# Substitutions in an antibody Fv against a Bacteroidota four-helix bundle

The starting design is an antibody Fv modelled against one side of a four-helix bundle protein from Bacteroidota, possibly a single domain of it. All structures and outcomes here are computed, and none has been tested experimentally.

Target: MKMSNADFNEQLRRRTKDFALKVIFLSNDLPRIESAKILARQLVRSATSVAANFRSACRGRSKAEFFSKICIVVEEADETQFWLEMLQDSNIVTDERISQLHNEISQILAITTTIKHKIQSQQ

Starting design: VH: QVQLQQSGTELMRPGASVKISCKAFGYNFNHYLLNWMKQRPGQGLDWIGYIYPYDELKTNNRKFKGKATLTVDRSSSTAYMELSSLTSEDSAVYYCARRAEINSGFEYWGQGTLVTVSA VL: DIVLTQSPTYLAVSLGQRATISCRASESLSSNDFNLLHWYQQKPGQPPKLLIYRASNLASGIPARFSGSGSRTDFTLTINPVETDDVATYYCQQNKNTPFTFGSGTKLEIK

Structure prediction before any mutation:
Amino acid sequence: MKMSNADFNEQLRRRTKDFALKVIFLSNDLPRIESAKILARQLVRSATSVAANFRSACRGRSKAEFFSKICIVVEEADETQFWLEMLQDSNIVTDERISQLHNEISQILAITTTIKHKIQSQQ
Amino acid sequence: QVQLQQSGTELMRPGASVKISCKAFGYNFNHYLLNWMKQRPGQGLDWIGYIYPYDELKTNNRKFKGKATLTVDRSSSTAYMELSSLTSEDSAVYYCARRAEINSGFEYWGQGTLVTVSA
Amino acid sequence: DIVLTQSPTYLAVSLGQRATISCRASESLSSNDFNLLHWYQQKPGQPPKLLIYRASNLASGIPARFSGSGSRTDFTLTINPVETDDVATYYCQQNKNTPFTFGSGTKLEIK
């Protein structure tokens, strides 16, 4: 069955919120070292920003507002992916949850980038 | 204070199934992996697997595939392990445990649940 | 699966002396600068108690006479001096890769 734009946006809104919650929970489990605390702050800020801005995009009153919020979502998703890579590559996190989160944000980044480019091509 | 309280001793017959519980106190149950271990009398420990209560992500030791099923009840902060098709080889003490943090060992342990399987 | 080989299986040590327990891994437990090898003490009827995490870090509430060393594949738990309260079985454990695995144990006794 073909999914409507409203159904797709609702699923992605729930998906981005769920992702942000998992990031928060992972951050609470990190080793109590200064580098982990600093990286966790950056990661939580950017991950929650992805969810908050996508939610805002769905409630936007115009195509221009939607596009503006989607651009922010793409930027914050890319930044979130970077912070997850920093945690992984520094070996602060060796838990399977880190690779799960990295894969998830990579998919969110790809999806939101496609949405952004589709809107640009319609201008 | 982090605390894990397990259900009591189980005396079982071969071929039956048993479900043991591990209730968590003093921390947010949904935020941390919960692990299970088996220890046969006078022997070492086998890691059975873990479950992430938030989304039920599981990783099981293949040694226990089809034997042990891990579940959670998030509303009661309780983890469960079901052992199926019991044999004498399943007679052991079973522990739930949690790491203090990622990359650490298991800091918090339940008191253990003895399962005895005899004809 | 990563196999952990402990030696000796049984260890008898006089009060006040040093006990040394070895754990050898079938592959490196290093993950960058971390060695994901942990040590536990277990007394009969009790769950294991974490002594040392990440090869050399003393767990909360554990006396300083317990120490850990080693890297990659070769690890050592040292108890110095040995006291009567140390009569127990000691296990090493890795959580670098699933399945997480334990050594077969070392039973410490007082001579």

Binder residues carry H: (heavy) or L: (light), target residues have no prefix, and numbering is sequential along each chain. CDR-H1 and CDR-H2 lie against the target helix bearing Asp18, Lys22, Phe25 and Asp29, and also reach Glu96 and Arg97. CDR-H3 meets the loops around Pro31 and Asn91 to Asp95, while CDR-L1 touches the latter.

## H:Leu33→Ala

H:Leu33, in CDR-H1, packs against Arg97. Binding of the alanine variant is predicted to be severely impaired, and the starting design remains the working design. No reliable pose emerges, perhaps because a methyl group cannot cover the aliphatic stem of Arg97.

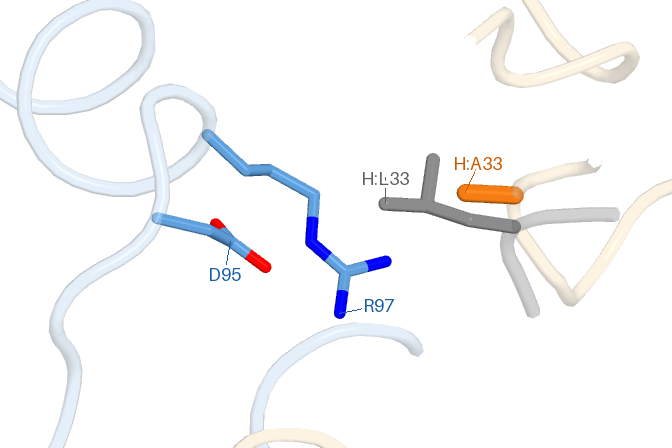
H:Leu33→Ala near Asp95 and Arg97, with the old side chain gray, the new one orange and target residues blue. The close-ups each come from a single predicted structure, whose polar contacts are dashed; the description keeps to bonds found in a majority of the models.

## H:Asn103→Gly

H:Asn103, in CDR-H3, hydrogen-bonds to Thr94 and the backbones of Asn91 and Ile92. With glycine here, predicted binding is enhanced, and this candidate becomes the working design. Glycine makes no lasting target contact, so the gain may come from letting the loop settle more comfortably.

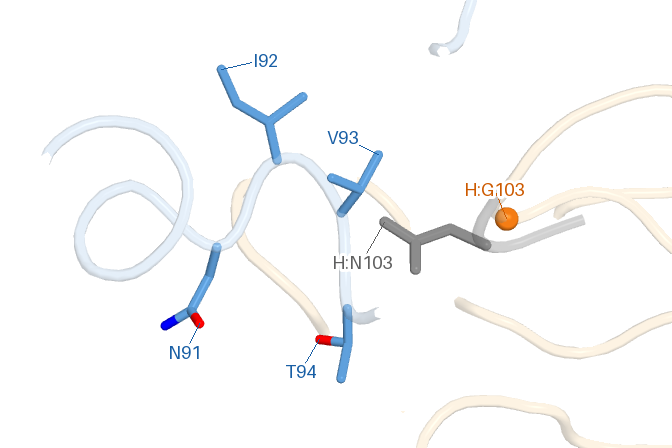
H:Asn103→Gly beside Asn91, Ile92, Val93 and Thr94.

## H:His31→Phe/L:Asn95→Asp

H:His31, in CDR-H1, rests on Phe25 and hydrogen-bonds through its backbone to Arg97. L:Asn95, in CDR-L3, has no persistent contact. With both substitutions, the modelled binder may well bind about as before, and neither is kept.

Phenylalanine still meets Phe25 but lacks the backbone bond, and the aspartate stays clear of the target. H:Leu33 replaces H:Ile102 against Asp95, and H:Glu101 bonds to the Arg32 backbone. These exchanges may roughly cancel.

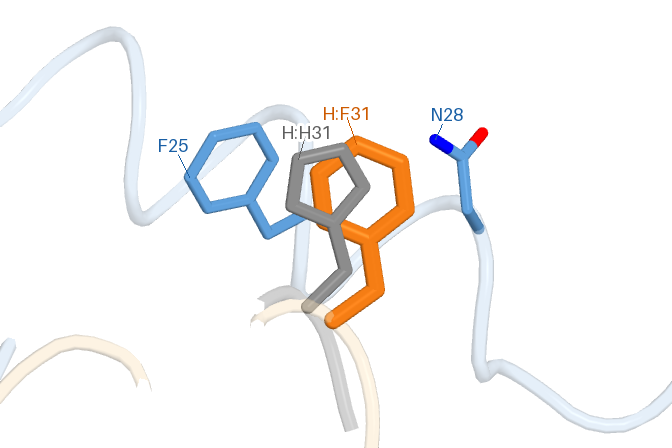
H:His31→Phe near Phe25 and Asn28.

## H:Tyr52→Arg

H:Tyr52, in CDR-H2, lies against Arg97. This substitution sharply decreases predicted affinity and is dropped. The model finds no convincing placement. An aromatic ring can stack with a guanidinium group, whereas another arginine probably brings repulsion.

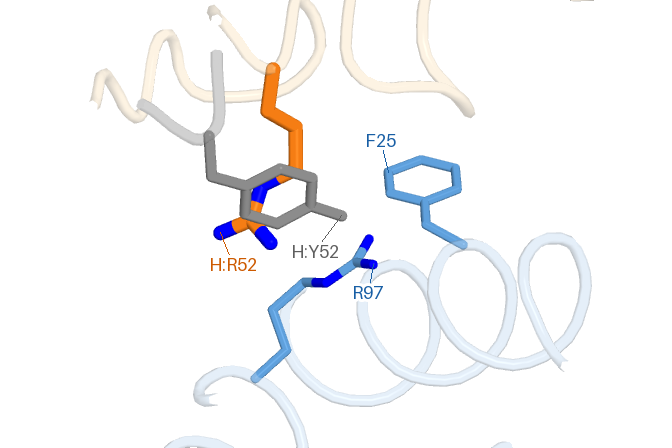
H:Tyr52→Arg near Phe25 and Arg97.

## H:Tyr32→Asp

H:Tyr32, in CDR-H1, packs against Asp29. Against the working design, aspartate loses heavily on predicted binding and is set aside. The pose becomes uncertain, plausibly because the ring is gone and a negative charge now faces Asp29.

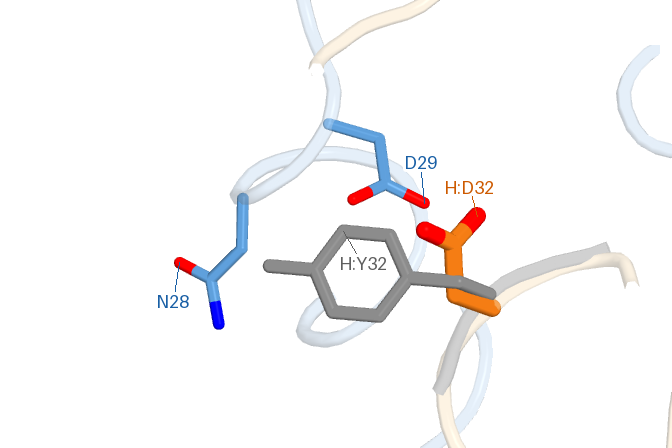
H:Tyr32→Asp near Asn28 and Asp29.

## L:Phe34→Asp/L:Arg54→Lys

L:Phe34, in CDR-L1, covers Pro31, Ile33 and Ile92, while L:Arg54, in CDR-L2, only grazes Pro31. The pair seems to hurt computed binding and is not carried forward.

Aspartate loses the hydrophobic contacts, and lysine still just brushes Pro31. H:Leu33 again takes over Asp95 from H:Ile102, and H:Tyr50 bonds to the Glu96 backbone. Uncovering the nonpolar patch is a plausible cause, though neither substitution is tested alone.

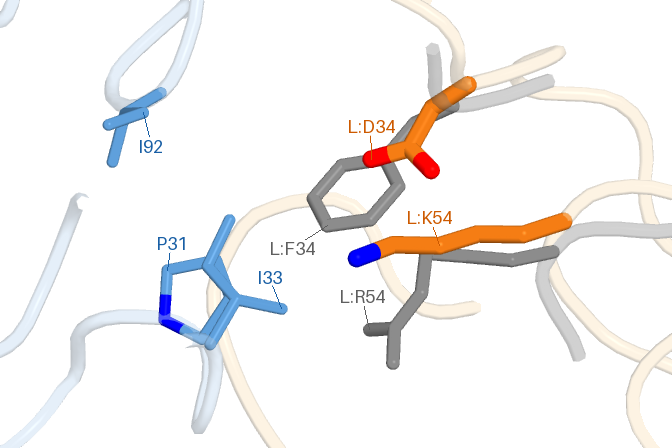
L:Phe34→Asp/L:Arg54→Lys with Pro31, Ile33 and Ile92.

## H:Leu57→Tyr

H:Leu57, in CDR-H2, sits against Glu96. Predicted binding is greatly impaired with tyrosine, so leucine stays. No dependable pose is found, and the longer, rigid ring may not fit against this helix.

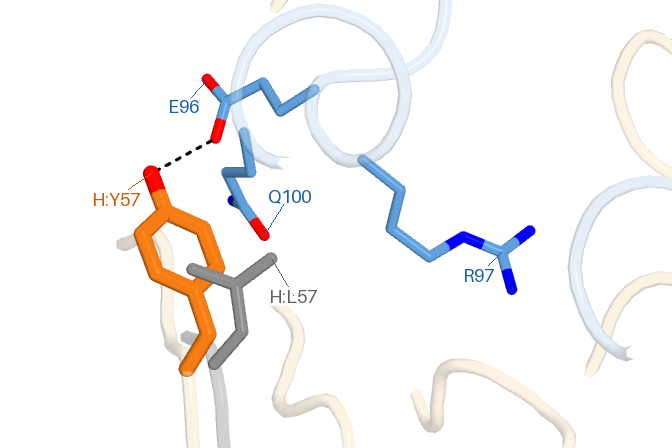
H:Leu57→Tyr near Glu96, Arg97 and Gln100.

## H:Glu101→Asp/L:Asn95→Asp

H:Glu101, in CDR-H3, packs against Pro31, and L:Asn95 has no regular target partner. Changing both enhances predicted binding, and both enter the working design.

H:Asp101 now meets Asp29 and Leu30, while L:Asp95 lightly touches Thr94. H:Leu33 and H:Tyr50 gain packing on Asp95, and H:Tyr50 bonds to the Glu96 backbone. H:Ile102 leaves Asp95, and L:Phe34 leaves Pro31. The interface may be seated better, but neither substitution can be credited alone.

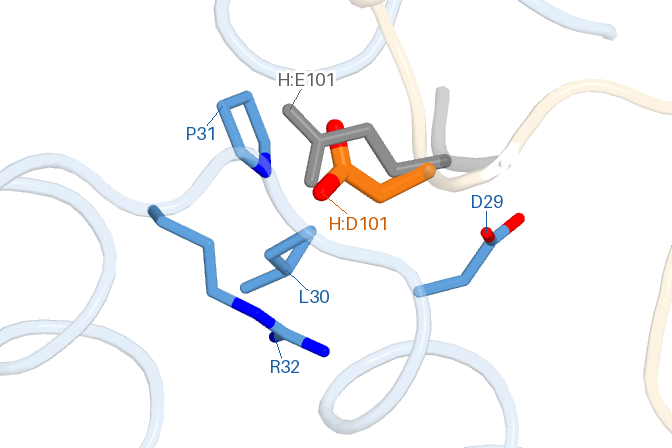
H:Glu101→Asp beside Asp29, Leu30, Pro31 and Arg32.

## L:Asn32→Tyr

L:Asn32, in CDR-L1, packs against Ser90 and hydrogen-bonds to its backbone. With tyrosine, the binder is expected to bind far less avidly, and the candidate is dropped. Its placement is unresolved. A bulky ring probably cannot reproduce the small amide's close approach to the backbone.

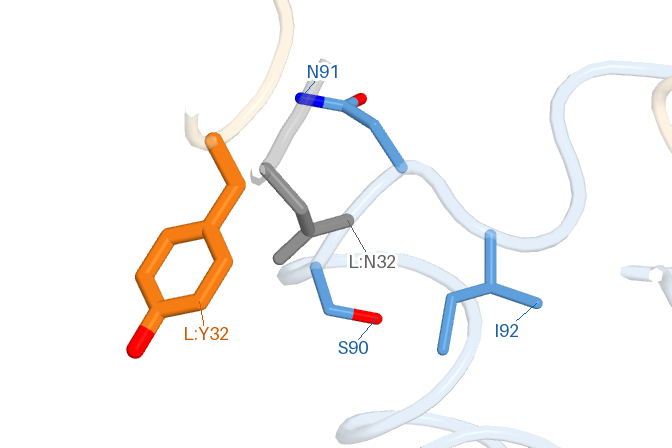
L:Asn32→Tyr laid onto the earlier design's pose, near Ser90, Asn91 and Ile92.

## H:Leu57→Tyr in the current working design

H:Leu57 now contacts both Glu96 and Arg97. Tyrosine here greatly decreases predicted affinity, and leucine is retained. Again there is no trustworthy pose, and the same result in two backgrounds suggests a poor fit at the position itself.

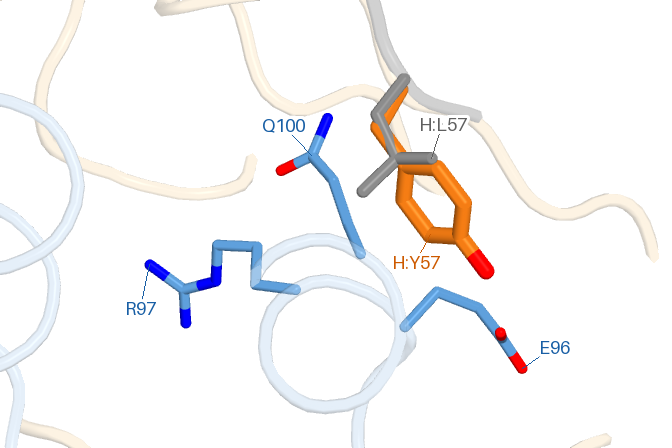
H:Leu57→Tyr laid onto the earlier design's pose, near Glu96, Arg97 and Gln100.

## H:Leu33→Ser

H:Leu33 now packs against both Asp95 and Arg97. Serine loses to the working design by a wide margin in predicted binding and is discarded.

It holds no stable target contact. H:Tyr50 loses Asp95 and Glu96, and H:Asp101 loses Leu30. H:Tyr52 gains hydrogen bonds to Asp95 and Arg97, and H:Ile102 returns to Asp95, but these apparently cannot replace leucine's nonpolar bulk.

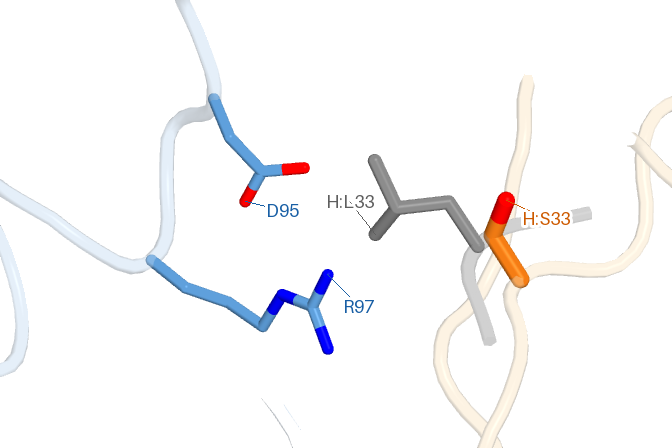
H:Leu33→Ser near Asp95 and Arg97.

## H:Leu33→Val

Valine is a shorter hydrophobic substitute for the same leucine against Asp95 and Arg97. It seems to hurt computed binding, though less severely than serine, and is not kept.

Valine reaches only Arg97. H:Tyr50 also loses Asp95, while H:Ile102 gains it and L:Asn32 meets Ile92. Together with alanine and serine, this suggests that reach matters as well as hydrophobicity.

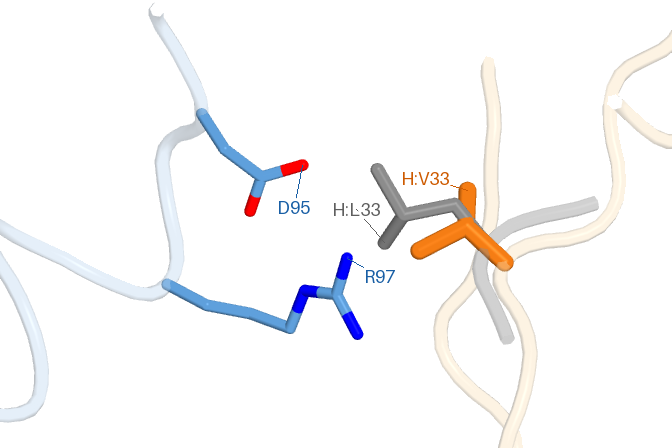
H:Leu33→Val near Asp95 and Arg97.

## H:Asp101→Arg

H:Asp101 lies against Asp29 and Leu30. Predicted binding improves with arginine, which joins the working design.

The new side chain packs against Arg32 despite their like charges, so the contacts do not readily explain the gain. Arginines can stack, and removing an acid near Asp29 may help, but both explanations are conjecture.

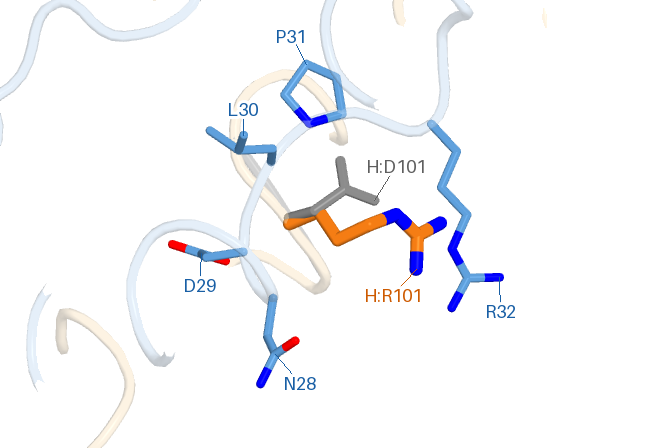
H:Asp101→Arg with Asn28, Asp29, Leu30, Pro31 and Arg32.

## H:Ile102→Arg

H:Ile102, in CDR-H3, packs against Asp29, Pro31 and Val93 and shares a backbone-to-backbone hydrogen bond with Asp29. Changing it to arginine severely impairs predicted binding, so isoleucine stays. No credible pose results, probably because a long, charged side chain suits this partly nonpolar niche poorly.

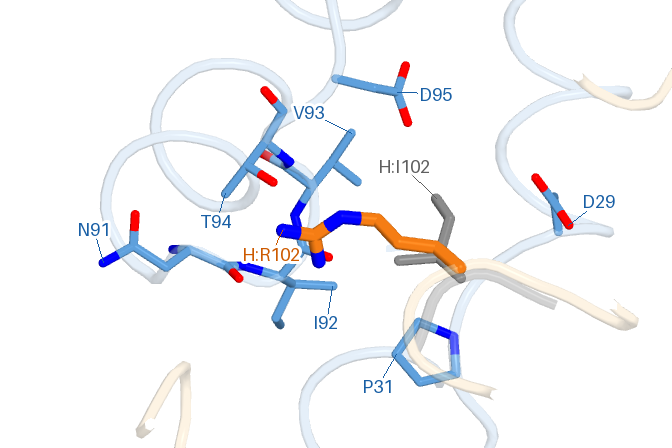
H:Ile102→Arg laid onto the earlier design's pose, near Asp29, Pro31 and the loop from Asn91 to Asp95.

## H:Leu33→Asn/H:Ile102→Gly

H:Leu33 covers Asp95 and Arg97, while H:Ile102 contacts Asp29, Pro31 and Val93. With both replaced, the binder is expected to bind far less avidly, and neither substitution is kept. The model cannot place it with confidence. Losing both aliphatic side chains is the likely reason, although their shares cannot be separated.

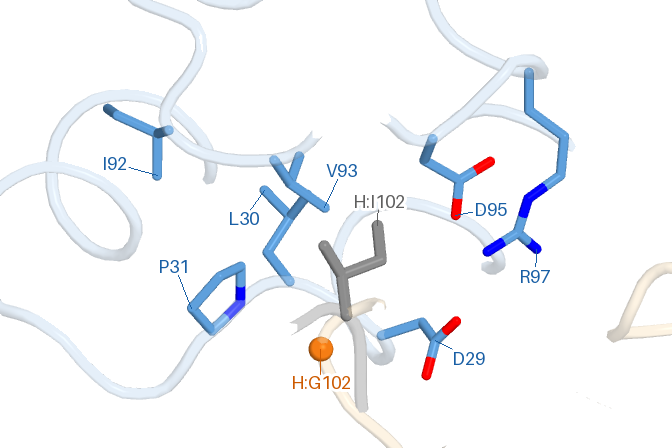
H:Ile102→Gly with nearby Asp29, Pro31, Val93, Asp95 and Arg97.

## H:Tyr32→Phe

H:Tyr32 still rests against Asp29. Removing its hydroxyl leaves predicted affinity about the same, and the working design keeps tyrosine. Phenylalanine preserves the Asp29 packing, and L:Phe34 regains Pro31. Given the aspartate result, the ring appears to matter more than the hydroxyl.

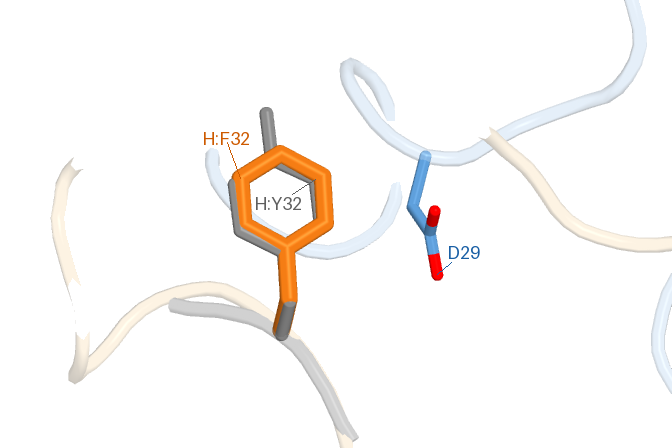
H:Tyr32→Phe beside Asp29.

## The resulting design

The best design carries H:Glu101→Arg/H:Asn103→Gly/L:Asn95→Asp. Its predicted binding is far better than that of the starting design, and its interface is modelled with confidence.

Final design: VH: QVQLQQSGTELMRPGASVKISCKAFGYNFNHYLLNWMKQRPGQGLDWIGYIYPYDELKTNNRKFKGKATLTVDRSSSTAYMELSSLTSEDSAVYYCARRARIGSGFEYWGQGTLVTVSA VL: DIVLTQSPTYLAVSLGQRATISCRASESLSSNDFNLLHWYQQKPGQPPKLLIYRASNLASGIPARFSGSGSRTDFTLTINPVETDDVATYYCQQDKNTPFTFGSGTKLEIK

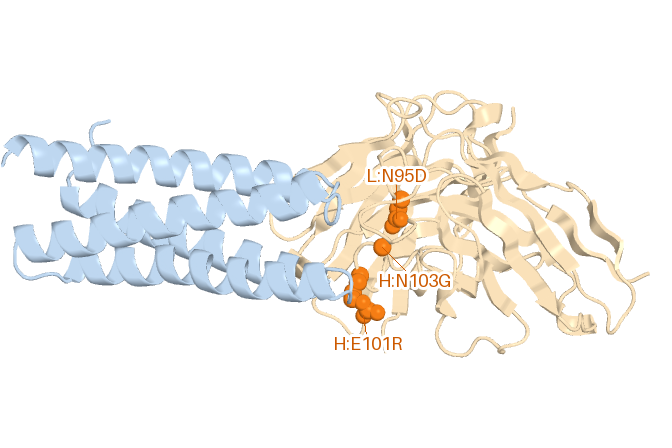
The whole final complex, with the target pale blue, the binder pale orange and side chains that differ from the start as orange spheres.

## What this target wants

The predictions favor close aromatic and aliphatic packing, even against charged target residues. Around Asp95, Glu96 and Arg97, they favor leucine at H:33 and H:57 and tyrosine at H:52. Near Asp29, they favor either tyrosine or phenylalanine at H:32 and isoleucine at H:102. On the light chain, they support the small amide of L:Asn32 at Ser90 and, less certainly, L:Phe34 against Ile33.

The final model also has salt bridges from H:Asp55 to Lys22 and H:Arg99 to Asp95, and hydrogen bonds from H:Tyr54 to Asp18 and H:Tyr50 to the Glu96 backbone. No candidate tests these positions directly.

The predicted gains involve the CDR-H3 positions flanking H:Ile102, where glycine is preferred at H:103 despite the lost hydrogen bonds, and arginine at H:101 despite nearby Arg32. The contribution of L:Asp95 is unresolved. The predictions argue against shortening H:Leu33, putting tyrosine at H:57 or L:32, and introducing aspartate at H:32 or arginine at H:52 or H:102.